User: Which surface of this Paenibacillus transcriptional regulator does my 64-residue minibinder cover?

Target: MDRIKDLQTRRLMEILRRFGRADWRNFETGGLKPSEIRILFAVQSGCAEQPEGVTVSEISSFLQISSPTVTPLIKSLEAQGLVHRYNDQEDRRVVRVRLTEEGSRFTKKARESRLRRFQELKDFLGEERSKEFIDTLEMVYQFMERKHVKPEKE

Starting binder: SVEKLLEQFSAFFVAATVFDALEKNEEEGKRKLEEVGDYLPFFFKDAKEAQKEREVIYNYFFGN

Predicted complex (target, then binder):
């Protein structure tokens, strides 16, 4: 007898299941593995804050994954011409990573492609419904985030 | 803005995918988050925000 009695709650759960089963990932990745995508965009974000590039240690800390996991992914991205490794000018024991011109072009093109598809969705929904949808999703996000707020210190 | 819609909708889709996988078991939910969460940076202007959203989703379903 674990049935959801509220009709609106049952409809919400059914809609969530349909979205969860939809293959929304059917978009171009440029041949990159998901783990390579994650590293590439971490480099992109780091370079926006640090023109000299980011270290493997900074990437490891940012993504909360080990340096031994990061290093081969950086090597793979470098072999694909998307990033470049070099020694830091002030401490040559430190290796920094930057996007190449091709890496910058790839990350920009990928985001522009996604924005275009979502502009079509926004146009379909209309201004008012899009605003209401975004506002509702923000409320859902706040709900999810609150459930993990740490207790106040002493 | 369309950027906010893109980011919020993609995070919602990842969460929905994890929710669906949990119908089988917790291990499938975690595996699905690993698989799909790596795509989040495509939808965010800042990879820091994508990582933050991934962590919010993880903690909601698997925290404690």
């Amino acid at each position: 007898m674990d049935r959801i009695k509220d009709l609106q709650t049952r409809r919400l759960m059914e809609i969530l299941r349909r979205f969860g089963r939809a293959d929304w990932r059917n978009f171009e990745t440029g041949g990159l593995k998901p783990s390579e995508i994650r590293i590439l965009f971490a480099v992109q974000s780091g370079c926006a804050e640090q023109p000299e590039g980011v270290t493997v240690s900074e990437i490891s800390s940012f993504l909360q994954i080990s340096s031994p996991t990061v290093t081969p992914l950086i090597k793979s991205l470098e072999a694909q011409g998307l990033v470049h490794r070099y020694n830091d000018q002030e401490d040559r024991r430190v290796v920094r990573v930057r996007l190449t011109e091709e890496g910058s072009r790839f990350t920009k093109k990928a985001r522009e492609s996604r924005l275009r598809r979502f502009q079509e969705l926004k146009d379909f929904l209309g201004e008012e419904r899009s605003k209401e949808f975004i506002d509702t999703l923000e409320m859902v996000y706040q709900f999810m985030e609150r459930k993990h707020v740490k207790p106040e210190k002493e | 803005s369309v950027e906010k819609l893109l980011e919020q909708f993609s995070a919602f889709f990842v969460a929905a995918t994890v929710f669906d996988a949990l119908e089988k078991n917790e291990e499938e939910g975690k595996r699905k988050l690993e698989e799909v969460g790596d795509y989040l940076p495509f939808f965010f202007k800042d990879a820091k925000e994508a990582q933050k959203e991934r962590e919010v989703i993880y903690n909601y379903f698997f925290g404690n």

Advisor: It covers a broad, mostly helical surface, where the target's hydrophobic Phe19, Trp24, Phe41, Phe118 and Leu137 lie alongside several arginines. The binder's three helices all contribute. Every structure and outcome here is computed, and none is measured.

User: Can I order Val2Leu+Glu35Asp without worrying about losing binding?

Advisor: Yes, predicted binding holds steady. Leu2, in helix 1, keeps valine's contacts around target Leu115 and Phe118, while Asp35, in helix 2, preserves the salt bridge to target Arg25. The start remains the running best.

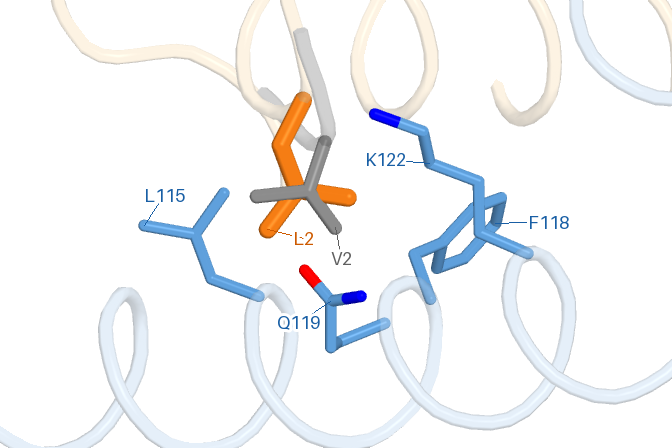
Val2Leu, with the old side chain gray, the new one orange, and target Leu115, Phe118, Gln119 and Lys122 blue. Here and below, any dashes link polar atoms that lie close in one sampled model; the text goes by what most predictions agree on, which may be fewer bonds.

User: Would Ala16Gln+Lys48Phe count as affinity-maturing?

Advisor: No, it erodes predicted affinity. Ala16 in helix 1 sits against target Leu16, and Lys48 in helix 3 pairs with target Glu49. The variant cannot be placed reliably, so crowding and a lost charge pair are only possible explanations.

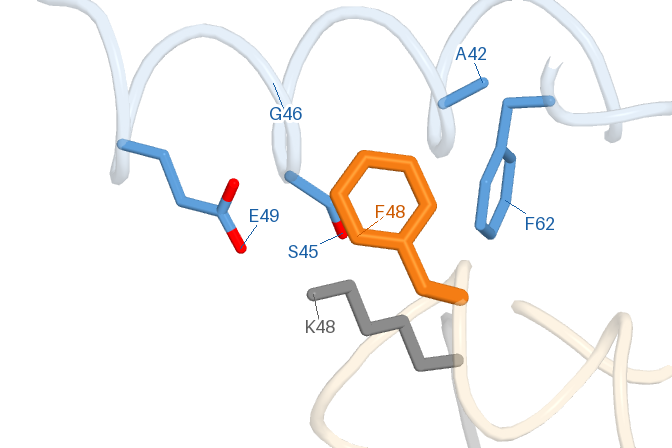
Lys48Phe near target Ser45, Glu49 and Phe62.

User: I'm worried Leu6Ser+Phe13Leu might wreck binding. Should I be?

Advisor: No, predicted binding improves greatly, making this the running best. In helix 1, Ser6 gives up leucine's contact with target Leu115 but hydrogen-bonds to target Arg114. Leu13 still meets target Phe19 and Trp24. Smaller side chains may seat the helix better, though neither change is tested alone.

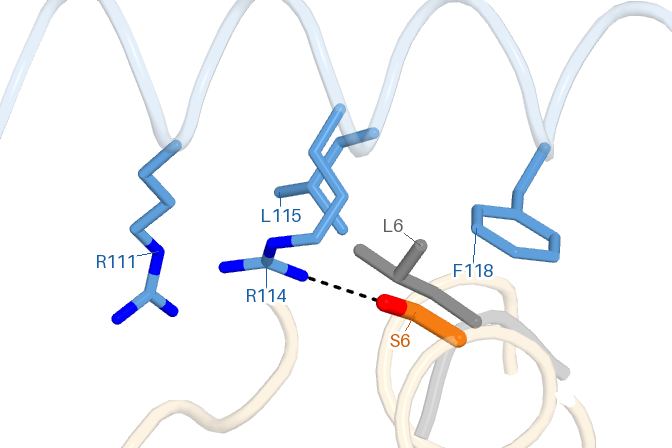
Leu6Ser beside target Arg114, Leu115 and Phe118.

User: After Phe12Tyr+Thr17Tyr, how well does this design bind?

Advisor: Much less well, the predictions say. Tyr12 keeps its hydrophobic partners and adds packing against target Tyr141. Tyr17 replaces threonine's hydrogen bond to target Trp24 with bonds to the target backbone. Neighbouring helix 1 contacts disappear, suggesting the added bulk fits poorly.

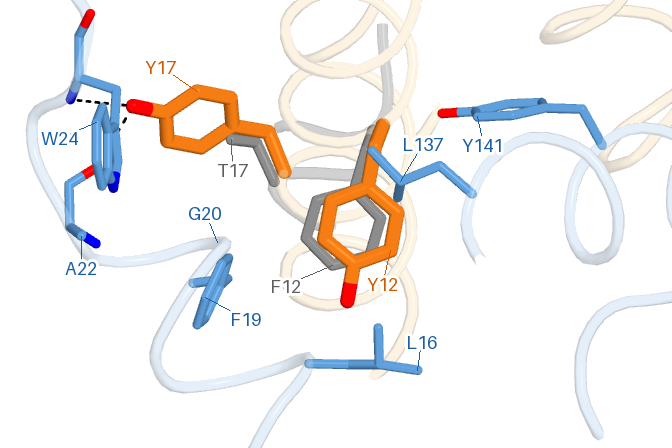
Phe12Tyr+Thr17Tyr among target Phe19, Trp24, Leu137 and Tyr141.

User: What would you expect Ser6Asp+Val36Tyr to do to binding strength?

Advisor: I expect it to weaken binding. Asp6 loses serine's hydrogen bond to target Arg114 and forms no salt bridge in return. That may outweigh the bond that Tyr36, in helix 2, gains to target Arg25.

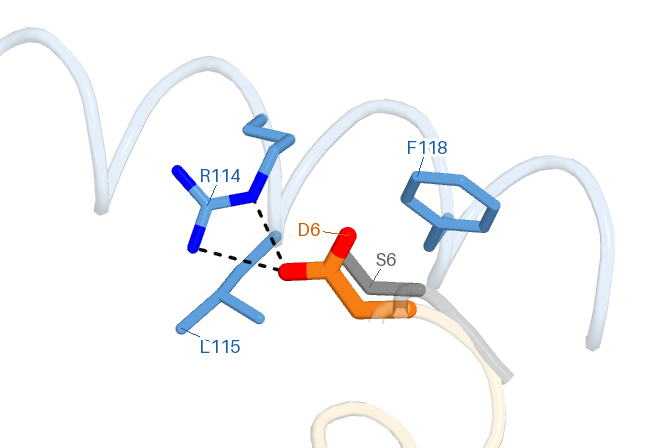
Ser6Asp beside target Arg114, Leu115 and Phe118.

User: Is the interaction likely to be reinforced by Ser6Leu+Thr17Ile?

Advisor: No, it is predicted to be badly undermined. No dependable complex emerges, but both changes remove hydroxyls, so losing the hydrogen bonds to target Arg114 and Trp24 is a plausible cause.

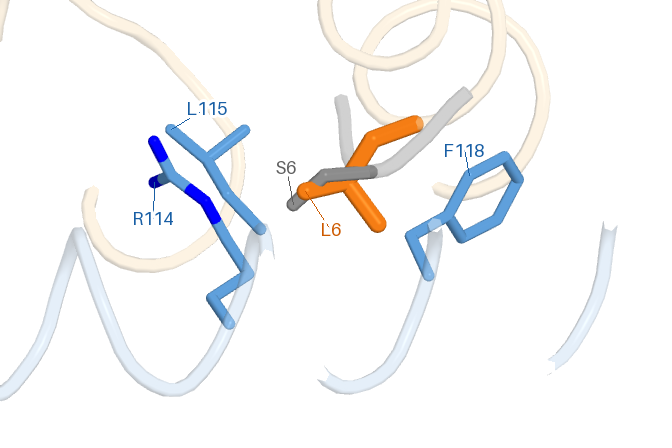
Ser6Leu with target Arg114, Leu115 and Phe118.

User: Can I safely order Asp46Glu+Lys52Met+Arg54Phe?

Advisor: No, predicted binding drops sharply. Binder Asp46, in a loop, and Lys52, in helix 3, only graze the target, while binder Arg54 sits near the like-charged target Arg38. These contacts do not explain the drop, and the variant's placement is uncertain.

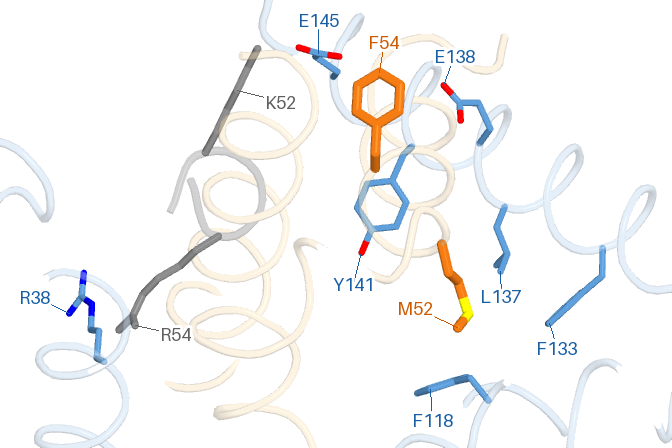
Lys52Met+Arg54Phe laid onto the earlier design's pose, with target Arg38, Tyr141 and Glu145.

User: Would Asp38Arg+Lys48Leu mature affinity?

Advisor: No, computed affinity falls steeply, with no trustworthy arrangement to inspect. Binder Asp38, in helix 2, and Lys48 form salt bridges with target Arg38 and Glu49, respectively. Removing both and setting arginine against arginine probably spoils the charge match.

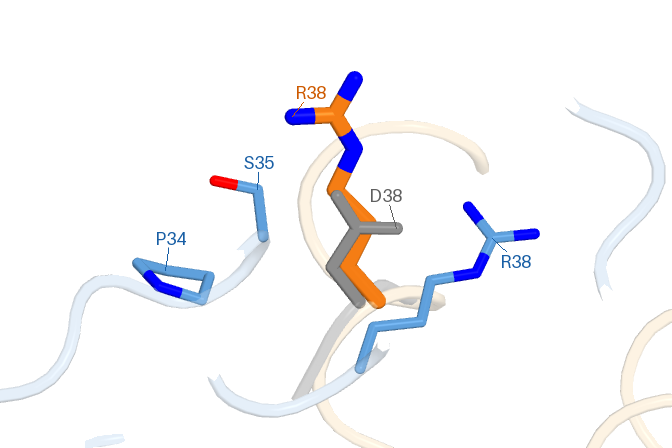
Asp38Arg near target Pro34, Ser35 and Arg38.

User: Should I worry about Val2Tyr+Ile57Tyr?

Advisor: Yes, binding is predicted to worsen. Tyr2 loses valine's contacts with target Leu115 and Phe118, perhaps because the ring is too large there. In helix 3, Tyr57 rests on target Met144, which isoleucine only brushes, apparently without compensating.

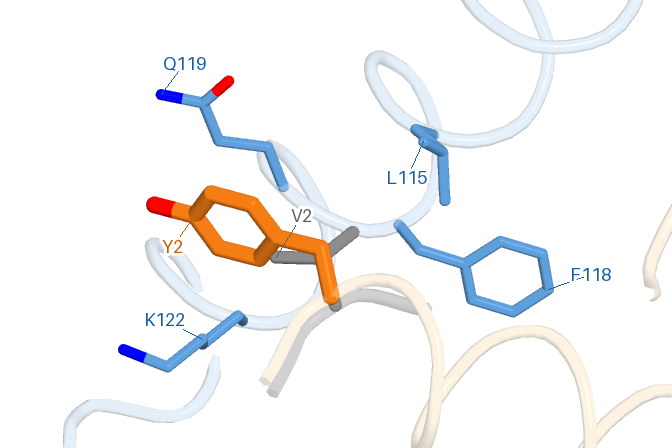
Val2Tyr with target Leu115, Phe118, Gln119 and Lys122.

User: How well does it bind after Gln51Asn+Tyr60Phe?

Advisor: About as well as before in the predictions, so the running best stands. In helix 3, Asn51 keeps the hydrogen bond to target Arg38. Phe60 still lies against target Phe143, Met144 and Lys147, suggesting the ring matters more than the hydroxyl.

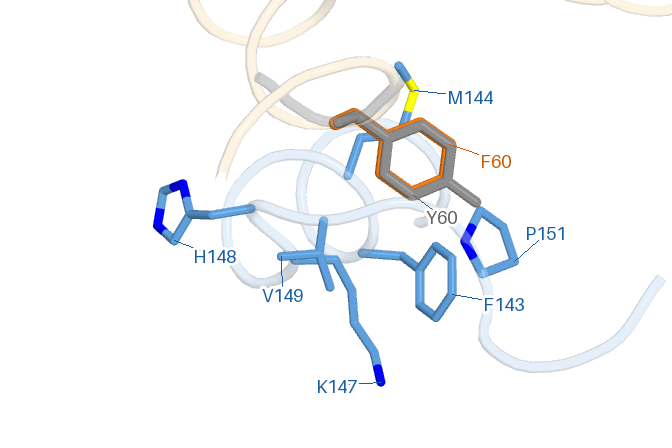
Tyr60Phe near target Phe143, Met144, Lys147 and His148.

User: What, if anything, should Leu5Met+Arg54Asn do to binding?

Advisor: The expected effect is negligible, and it is not carried forward. Met5, in helix 1, occupies much the same patch as leucine, around target Phe118 and Ile134. Asn54 removes a positive charge near target Arg38 but finds no lasting partner.

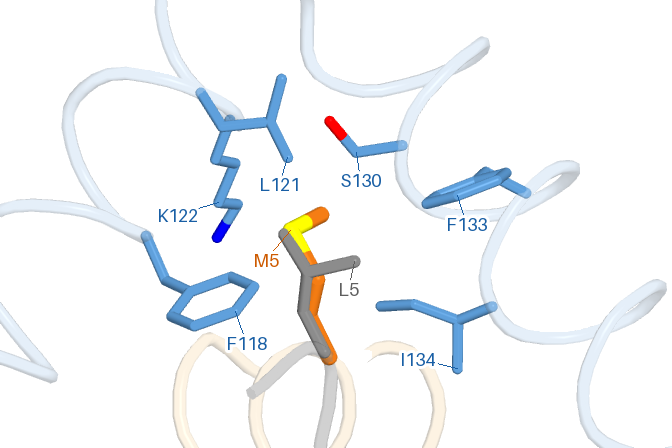
Leu5Met among target Phe118, Leu121, Phe133 and Ile134.

User: Is Gln8Leu+Phe42Glu+Lys45Pro likely to reinforce the interaction?

Advisor: Yes, modelled binding strengthens, and this becomes the running best. Leu8, in helix 1, trades a hydrogen bond to target Glu138 for packing against target Tyr141. Glu42, in helix 2, loses some packing but forms a salt bridge with target Arg114. Loop residue Pro45 gains a backbone hydrogen bond with target Arg111. This step cannot separate their contributions.

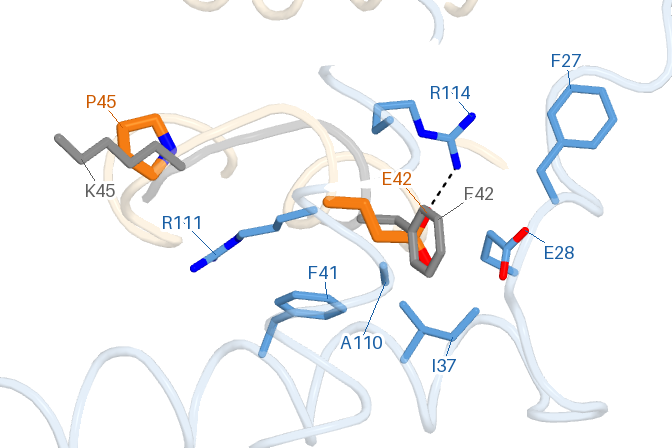
Phe42Glu+Lys45Pro near target Ile37, Phe41, Arg111 and Arg114.

User: Can I order Phe19Lys+Phe43Gln+Tyr60Phe without losing binding?

Advisor: No, a large drop is predicted. Gln43, in helix 2, abandons the ring's contacts with target Trp24, Arg114 and Phe118. Lys19, in helix 1, keeps only target Leu16, and may be repelled by target Arg17. Phe60 retains its partners, so the other two changes look more responsible.

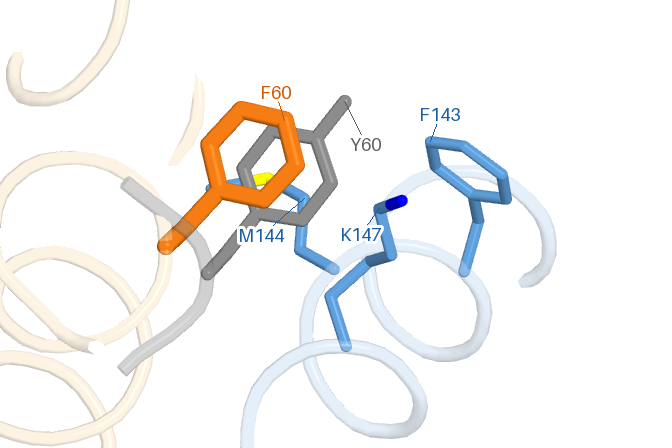
Tyr60Phe beside target Phe143, Met144 and Lys147.

User: Would Pro45Tyr+Asn59Leu be affinity-maturing?

Advisor: No, predicted affinity stays flat, leaving the running best unchanged. Tyr45 keeps the backbone hydrogen bond with target Arg111, which may need no particular side chain. Leu59, in helix 3, touches target His148 as asparagine does.

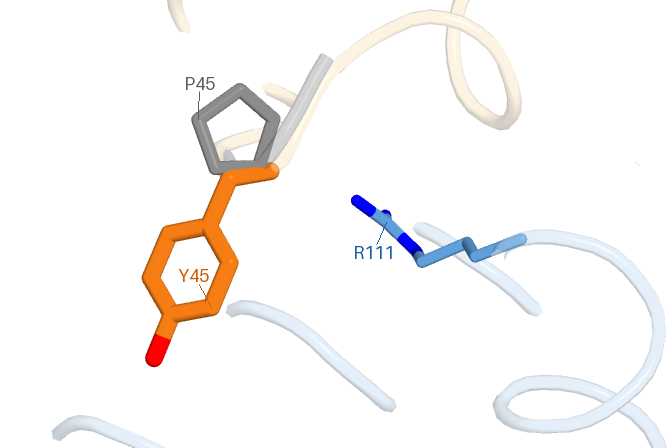
Pro45Tyr beside target Arg111.

User: Should I fear that Val14Ile+Tyr60Phe harms binding?

Advisor: Yes, predicted binding worsens. Ile14, in helix 1, still meets target Trp24, while Phe60 loses target Lys147. Since Tyr60Phe is tolerated alongside Gln51Asn, isoleucine's extra bulk is suspect, but the contacts do not settle it.

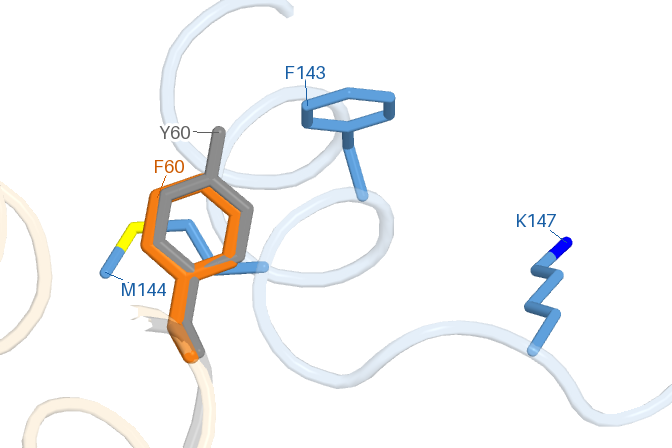
Tyr60Phe with target Phe143, Met144 and Lys147.

User: After Leu8Phe+Val56Tyr, how well does it bind?

Advisor: Far less well, by prediction. Phe8 adds contact with target Ile134, but Tyr56, in helix 3, loses valine's packing against target Tyr141 and Met144. Two new rings may overcrowd this stretch of the target.

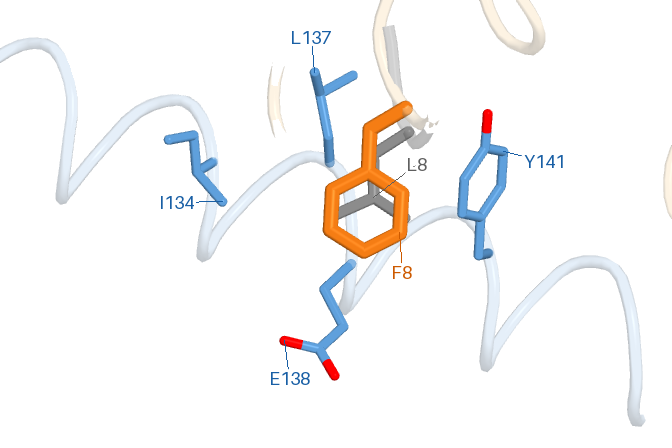
Leu8Phe among target Ile134, Leu137, Glu138 and Tyr141.

User: What would you expect from Thr17Met+Phe44Glu?

Advisor: Weaker binding is expected. Met17 touches target Gly20 and Trp24 without threonine's hydrogen bonds to them, and loop residue Glu44 loses the backbone bond with target Arg111. Either loss could matter.

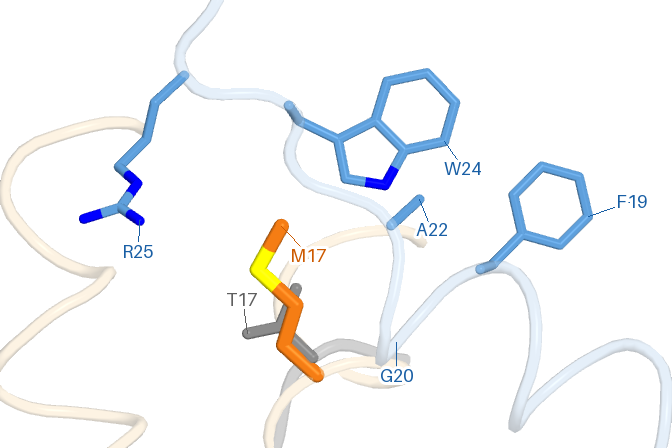
Thr17Met near target Gly20, Ala22 and Trp24.

User: Is the interaction likely to be reinforced by Glu42Phe+Glu53Thr?

Advisor: Yes, predicted binding improves, giving a new running best. Restored Phe42 exchanges the salt bridge to target Arg114 for a backbone hydrogen bond and adds packing against target Phe27, Thr29 and Ala110. Thr53, in helix 3, retains little of glutamate's contact with target Tyr141. The ring plausibly drives the gain, in which case Glu42 may simply be a passenger in its earlier step.

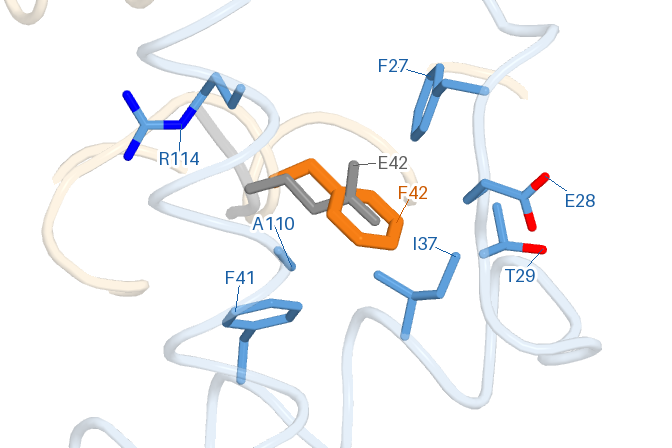
Glu42Phe among target Phe27, Ile37, Phe41, Ala110 and Arg114.

User: Which design is best overall?

Advisor: The one carrying Leu6Ser+Gln8Leu+Phe13Leu+Lys45Pro+Glu53Thr. It is predicted to bind far better than the start, with a confidently modelled interface.

Its sequence: SVEKLSELFSAFLVAATVFDALEKNEEEGKRKLEEVGDYLPFFFPDAKEAQKTREVIYNYFFGN

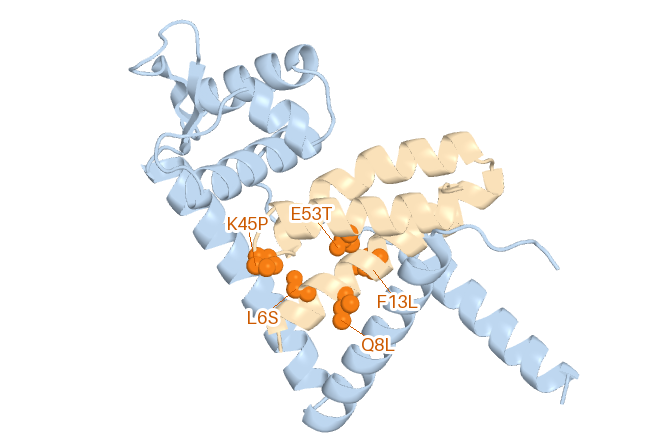
The whole final complex, with the target pale blue, the binder pale orange and side chains that differ from the start as orange spheres.

User: What does this target want from a binder?

Advisor: The predictions favor closely fitted hydrophobic side chains with well-placed polar partners, though grouped changes leave individual preferences inferred. In binder helix 1, that means compact Val2 and Val14, leucines at 5, 8 and 13, and phenylalanines at 9, 12 and 19. Small hydroxyl-bearing residues at 6 and 17 bond to target Arg114 and Trp24.

Binder Phe42 and Phe43 cover the patch around target Trp24, Phe27 and Phe41, while binder Val56 and a ring at 60 meet target Met144. An acid at binder position 38 and a base at 48 complement target Arg38 and Glu49.

The predictions disfavor variants that remove those salt bridges or hydroxyls, make binder positions 19 and 43 polar, or put large rings at 2, 8, 17 and 56.